Designing a nanobody against a Nocardia anti-sigma factor antagonist

The target was an anti-sigma factor antagonist from Nocardia, possibly a single domain of it: MNNRPDETRSPAADDPAADLCRRLDAVSESAGQVIVLHARGEIDAYTLPRWRSLLESAVPESAEGGHLVVDLDEVTFLSVRAVMVLTDLAQHLDRRGIGMHLADGRAATTIARVIDLAGMTEWISIHRDVATALAATAGPRSDT

The starting nanobody, numbered sequentially along its chain: EVQLVESGGGLVQAGGSLRLSCVASGIDIGDDELAWYRQPPGNERDWVATIYEEYTYYADSVKGRFTVSRDNAKNTLYLQMNSLEPEDTATYYCWDEETSIWGQGTLVTVSS

Folding the sequences together gives this model.
């Protein structure tokens, strides 16, 4: 039986877990108290559970303080719902003293609009690229 | 056989108005996140507007001129485009986030 066509826009998929990995994947790296998560692919209702899982895995539960940089440059599509997952995580991380930064080389117009309307500009910084985001982690930041 | 079908495109003079429709079949769009994108000739597909629950979001280039809305009884997403400019010339696509399905597009040409 094929996957529901309205969920994937794919032809038939025999292994839903493999299909999710093709649609959305990420690689994390860390240096000191900075974690950079490099995402690629599509973030929508179909991949949303994977999005949550990738984000949860990127920051260890024991981590306090520091920064998470989410690199969205290779994300080809990002829904409002996917941005709301980031805003929820940002509030959680803020309580642990971890600052969230987003890097989006496509000018971040959609992301910035959602974050502004959600009132989240105090918890999420938006940058044109990872290098700019990393520079911001080295500058002054409130110890929250 | 889930489909999104756009209509309402055409040729219009600058300053004019058009209303685009996107009719969904095979799904109930309900409270889905729905969006309009456009692809100008020779360019990448750009975000235009999104509706999610009671909230609407717009790209800076269209804010104040375009209005996104939906009619759940007709299972239809709309884009009202006013004060059209030549830079609005593009193929307009609707998109349903829940299904990740795109429509086939409808061409809007705005002449000077």
């Amino acid at each position: 039986m094929n996957n529901r066509p309205d969920e994937t826009r794919s032809p038939a998929a025999d292994d839903p877990a493999a299909d999710l990995c093709r649609r959305l994947d990420a690689v994390s790296e860390s240096a000191g108290q900075v974690i950079v998560l490099h995402a690629r692919g599509e973030i929508d209702a179909y991949t949303l559970p994977r999005w949550r899982s990738l984000l949860e895995s990127a920051v260890p539960e024991s981590a306090e303080g520091g920064h998470l940089v989410v690199d969205l440059d290779e994300v080809t599509f990002l829904s409002v719902r996917a941005v709301m997952v980031l805003t929820d995580l940002a509030q959680h991380l803020d309580r642990r003293g971890i600052g969230m930064h987003l890097a989006d080389g496509r000018a971040a117009t959609t992301i910035a609009r959602v974050i502004d309307l959600a009132g989240m500009t105090e918890w999420i910084s938006i940058h044109r690229d990872v290098a700019t985001a990393l520079a911001a982690t080295a500058g002054p930041r409130s110890d929250t | 056989e889930v489909q999104l079908v756009e209509s309402g495109g055409g040729l219009v003079q600058a300053g004019g108005s058009l209303r685009l429709s996107c009719v969904a079949s095979g799904i109930d769009i309900g409270d889905d996140e729905l969006a309009w994108y456009r692809q100008p000739p020779g360019n990448e597909r750009d975000w235009v507007a999104t509706i999610y629950e009671e909230y609407t979001y717009y790209a800076d280039s269209v804010k104040g001129r375009f209005t996104v809305s939906r009619d759940n009884a007709k299972n239809t997403l709309y884009l009202q485009m006013n004060s059209l400019e030549p830079e609005d010339t593009a193929t307009y696509y609707c998109w349903d986030e829940e299904t990740s399905i795109w429509g086939q597009g409808t061409l809007v040409t705005v002449s000077s």

Every structure and binding outcome here was computed, and none was measured.

The first design, E97H in the binder's CDR3, weakened predicted affinity for the target. Glu97 had packed against the target's Asp44, Ala45 and Ser79, hydrogen-bonded to Ser79 and the Ala45 backbone, and formed a salt bridge with Arg81. Histidine yielded no reliable pose, perhaps because a mostly neutral ring could not reproduce that network. The starting sequence remained the template, the best design so far.

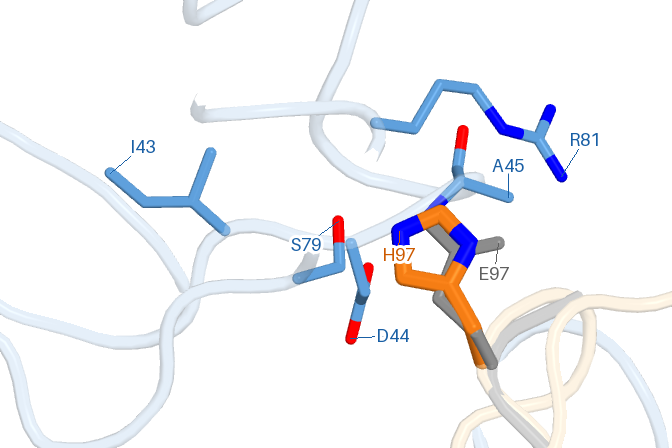
E97H laid onto the earlier pose near Asp44, Ala45, Ser79 and Arg81, with the old side chain gray, the new one orange and target residues blue. These views use one predicted model apiece and draw its polar contacts as dashes; the text counts only contacts that most of the models share.

Where Y52W was made in CDR2, predicted affinity slipped. Tyr52 had rested on Val80, in a target helix, and with tryptophan the complex could not be modelled with confidence. The larger ring system may have been too bulky there.

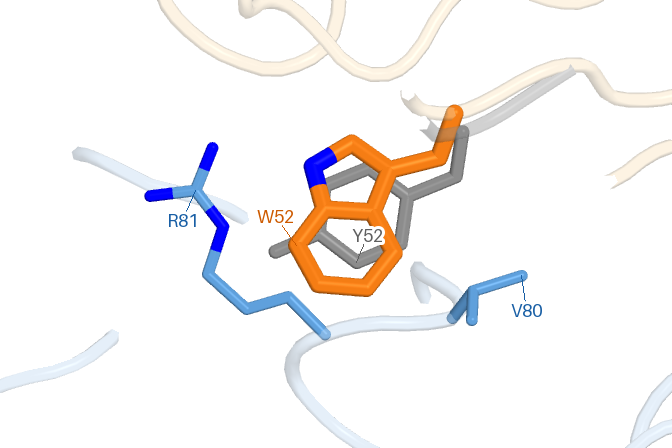
Y52W laid onto the earlier pose beside the target's Val80 and Arg81.

With Y57G in CDR2 and I101V in CDR3, the nanobody became a weaker predicted binder. Tyr57 had covered the target's hydrophobic Val80, Val114 and Leu117, while Ile101 had no consistent contact. No dependable pose emerged. Removing the tyrosine side chain seems the likelier cause, but the substitutions were not separated.

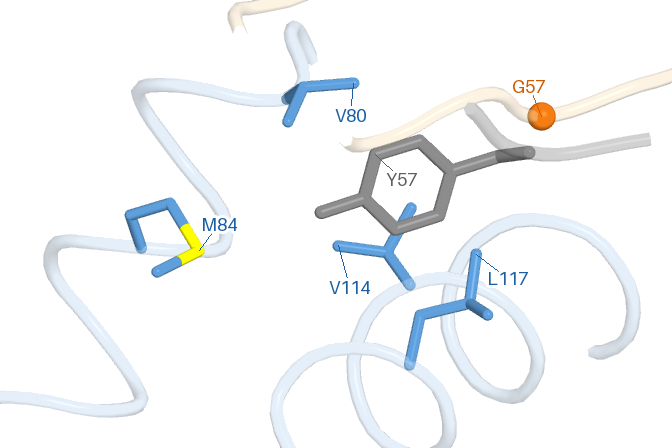
Y57G with the target's Val80, Met84, Val114 and Leu117.

Y57I, on its own, greatly improved predicted affinity. Of the tyrosine's three partners, isoleucine kept only Val114, and the binder shifted. Its Tyr55 now reached the target's Met84, and its framework Tyr37 left Phe77 for Arg4 and Pro5. The binder's Trp47 lost Thr110, and its Ser100 lost a hydrogen bond to Asp44. A compact, branched side chain may have let the nanobody settle better while still offering the hydrophobic surface that glycine lacks. This design became the template.

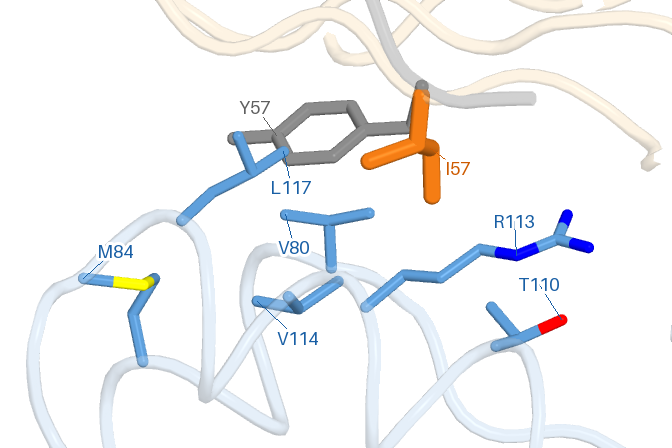
Y57I among the target's Val80, Met84, Thr110, Arg113, Val114 and Leu117.

Where Y52L was added to that template, computed affinity fell. Tyr52 now lay against the target's Val80, Arg81 and Met84, and leucine retained only the first two. The binder's Thr50 and Ile57 picked up Val80 and its Asp31 backbone hydrogen-bonded to Arg81, but its Glu98 lost a salt bridge to that arginine. In this setting, the gains apparently did not cover the losses.

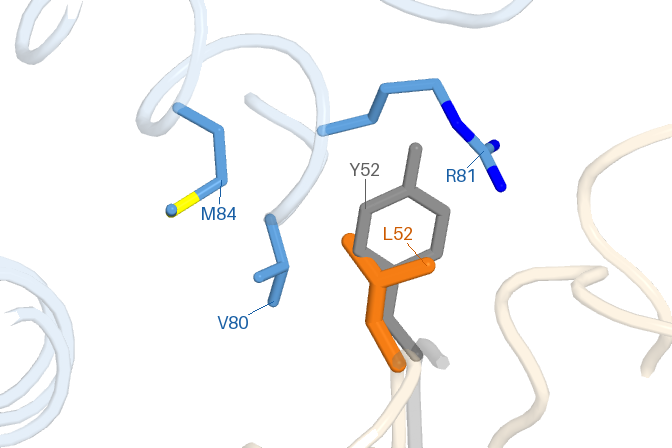
Y52L beside the target's Val80, Arg81 and Met84.

Swapping in Y55K, also in CDR2, gave a weaker predicted binder. Tyr55 had packed on the target's Met84, Leu117 and Ala118, whereas lysine found no stable partner. The pose moved, restoring the old contacts with the target's Thr110 and Asp44 but giving up packing on Arg4 and Pro5. A charged side chain was probably a poor match for this nonpolar patch.

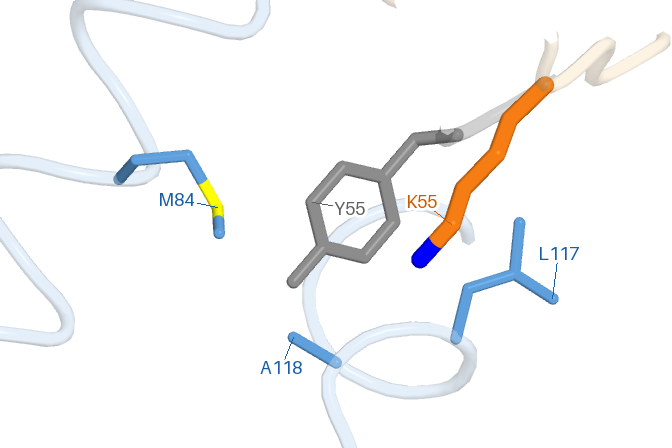
Y55K near the target's Met84, Leu117 and Ala118.

The CDR1 substitution E33L sharply weakened predicted affinity. Glu33 had packed against the target's Ser79 and Val80 and hydrogen-bonded to the backbone of Val80 and Arg81. Exposed backbone NH groups near the start of a helix are good partners for a carboxylate. Leucine cannot accept such bonds, which may explain why no reliable pose was found.

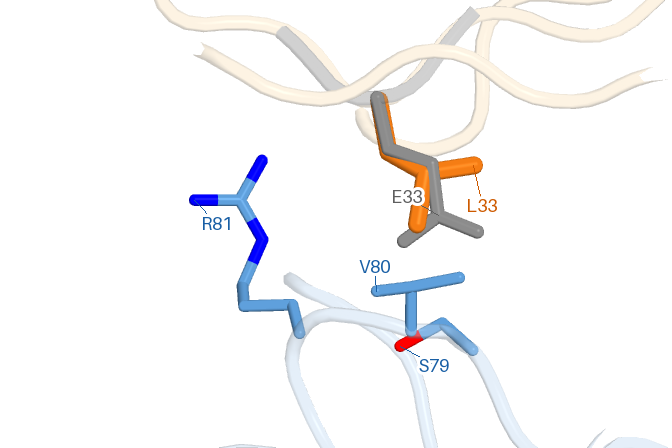
E33L laid onto the earlier pose at the target's Ser79, Val80 and Arg81.

Where W95F was made in CDR3, predicted affinity dropped steeply. Trp95 had packed against Pro5 and Phe77, both in target loops, and the phenylalanine design could not be placed with confidence. This template may have depended on the broader indole ring to span the two.

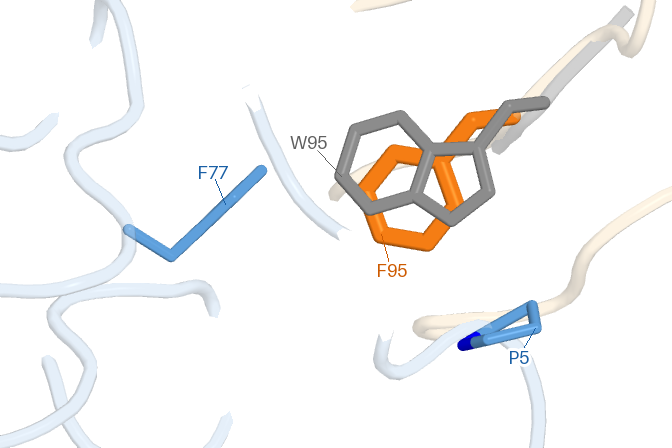
W95F with the target's Pro5 and Phe77.

With E97R and S100H together in CDR3, the design was a far weaker predicted binder. Ser100 had packed on the target's Arg9, and Glu97 had held its network around Ala45, Ser79 and Arg81. No trustworthy pose remained. Placing a positive charge beside Arg81 is a plausible cause, although the histidine may have contributed.

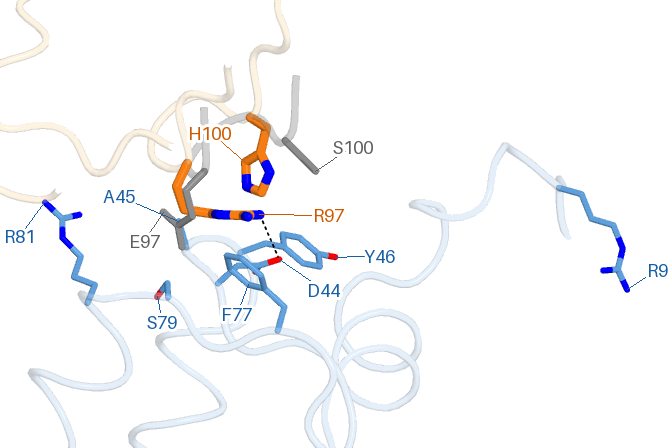
E97R and S100H near the target's Arg9, Asp44, Ala45, Ser79 and Arg81.

Y52L combined with Y55I improved predicted affinity. Leu52 again touched the target's Val80 and Arg81, while Ile55 kept Met84 and Leu117 and exchanged Ala118 for Val80. The binder's Asp31 backbone bonded to Arg81, and its Glu97 gained Phe77 but lost its Ser79 hydrogen bond and Arg81 salt bridge. A backbone bond from the binder's Tyr58 to Arg113 also disappeared.

Since Y52L alone had hurt this same template, Y55I made the difference alongside leucine, perhaps by fitting more closely around Val80. It was never tried alone. Both substitutions were carried into the new template.

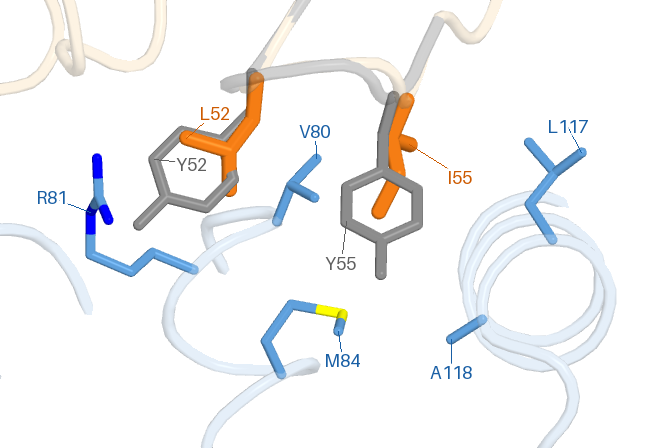
Y52L and Y55I against the target's Val80, Arg81, Met84, Leu117 and Ala118.

Where E98D was made in CDR3, predicted affinity was essentially preserved. Aspartate formed the same salt bridge with the target's Arg81 that glutamate had, suggesting that charge mattered more than length. The template kept Glu98.

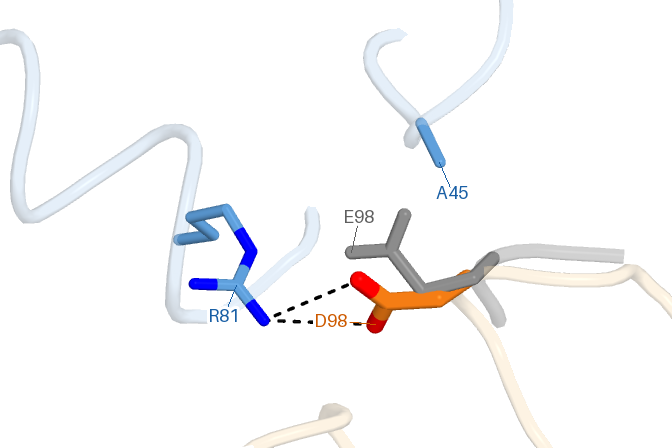
E98D near the target's Ala45 and Arg81.

Swapping W95F into the current template gave about the same predicted binding. Phenylalanine packed on the target's Arg4 instead of Pro5 and Phe77, and the binder's Glu97 lost its packing on Asp44 and Ala45. The contacts do not explain why a previously costly substitution was now tolerated, but the changed CDR2 evidently mattered. Trp95 was retained.

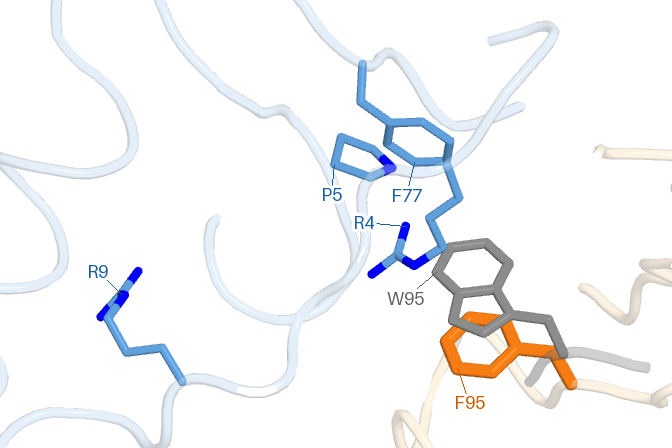
W95F among the target's Arg4, Pro5, Arg9 and Phe77.

W95L together with E98L greatly weakened predicted affinity. Leu95 made no lasting contact in place of tryptophan's packing on the target's Pro5 and Phe77, and Leu98 only grazed Ala45, with no salt bridge to Arg81. The pose shifted, separating the binder's Ile55 from Val80 and its Glu97 from Asp44. An aromatic ring and a negative charge were removed at once, so neither can take the blame alone.

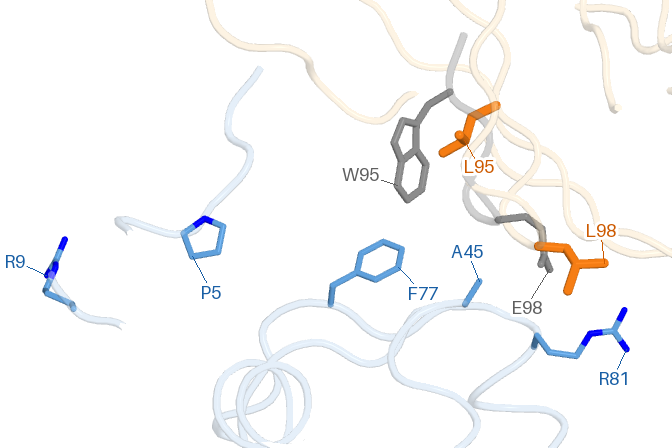
W95L and E98L near the target's Pro5, Arg9, Ala45, Phe77 and Arg81.

Where E97S was made, computed affinity declined. Glu97 had sat close to the like charge of the target's Asp44, but it had also packed on Asp44, Ala45, Phe77 and Ser79 and bonded to the Ala45 backbone. Serine merely brushed Ala45. Those contacts seem to have been worth more than relief from the repulsion.

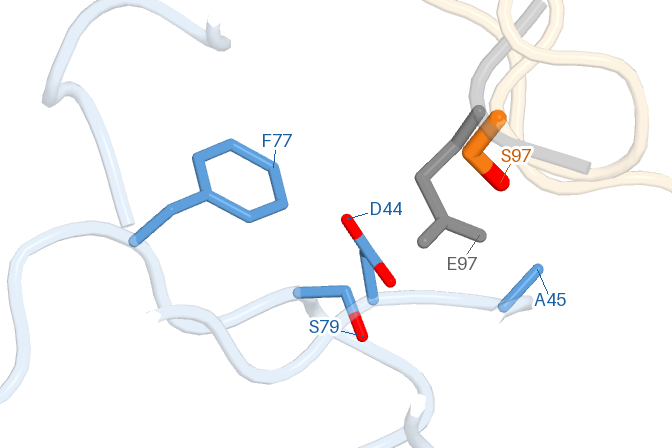
E97S with the target's Asp44, Ala45, Phe77 and Ser79.

With S100N swapped into CDR3, the nanobody became a stronger predicted binder. Serine and asparagine both made only glancing contact with the target's Arg9, so the contacts do not account for the gain. The substitution was kept.

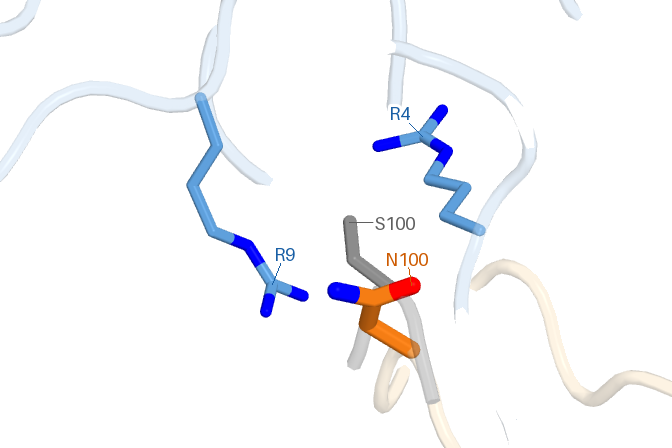
S100N near the target's Arg4 and Arg9.

That design was the best overall. It carried Y52L, Y55I, Y57I and S100N, had a confidently modelled interface, and was predicted to bind far better than the start.

Its sequence was: EVQLVESGGGLVQAGGSLRLSCVASGIDIGDDELAWYRQPPGNERDWVATILEEITIYADSVKGRFTVSRDNAKNTLYLQMNSLEPEDTATYYCWDEETNIWGQGTLVTVSS

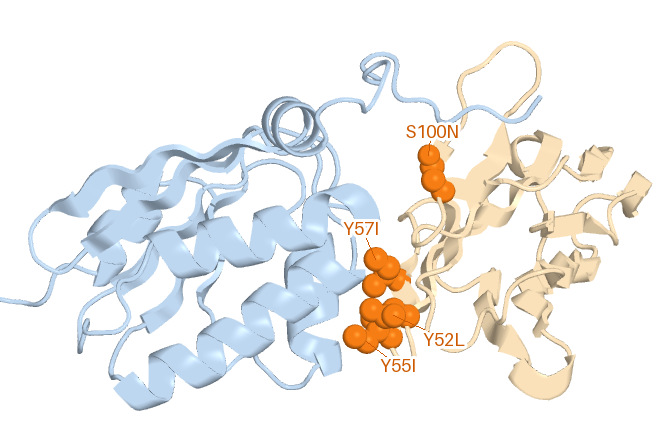
The whole final complex, with the target pale blue, the binder pale orange and side chains that differ from the start as orange spheres.

On the target's helical surface around Val80, Met84, Val114 and Leu117, the predictions favor compact hydrophobic side chains: isoleucine at binder position 57, and isoleucine at 55 paired with leucine at 52. They disfavor lysine at 55, tryptophan at 52, and leucine at 52 while 55 is still tyrosine.

Around the target's Ala45, Ser79 and Arg81, they favor acidic binder residues: Glu33 for the Val80 and Arg81 backbone, Glu97 for the Ala45 backbone and nearby packing, and glutamate or aspartate at 98 for the Arg81 salt bridge. Every design that removed one of these carboxylates fared worse. Against the target's Arg4, Pro5 and Phe77, they favor aromatic rings, with Trp95 the safer choice over phenylalanine and the framework's Trp102 alongside it. Asparagine is preferred to serine at binder position 100, for reasons that remain unclear.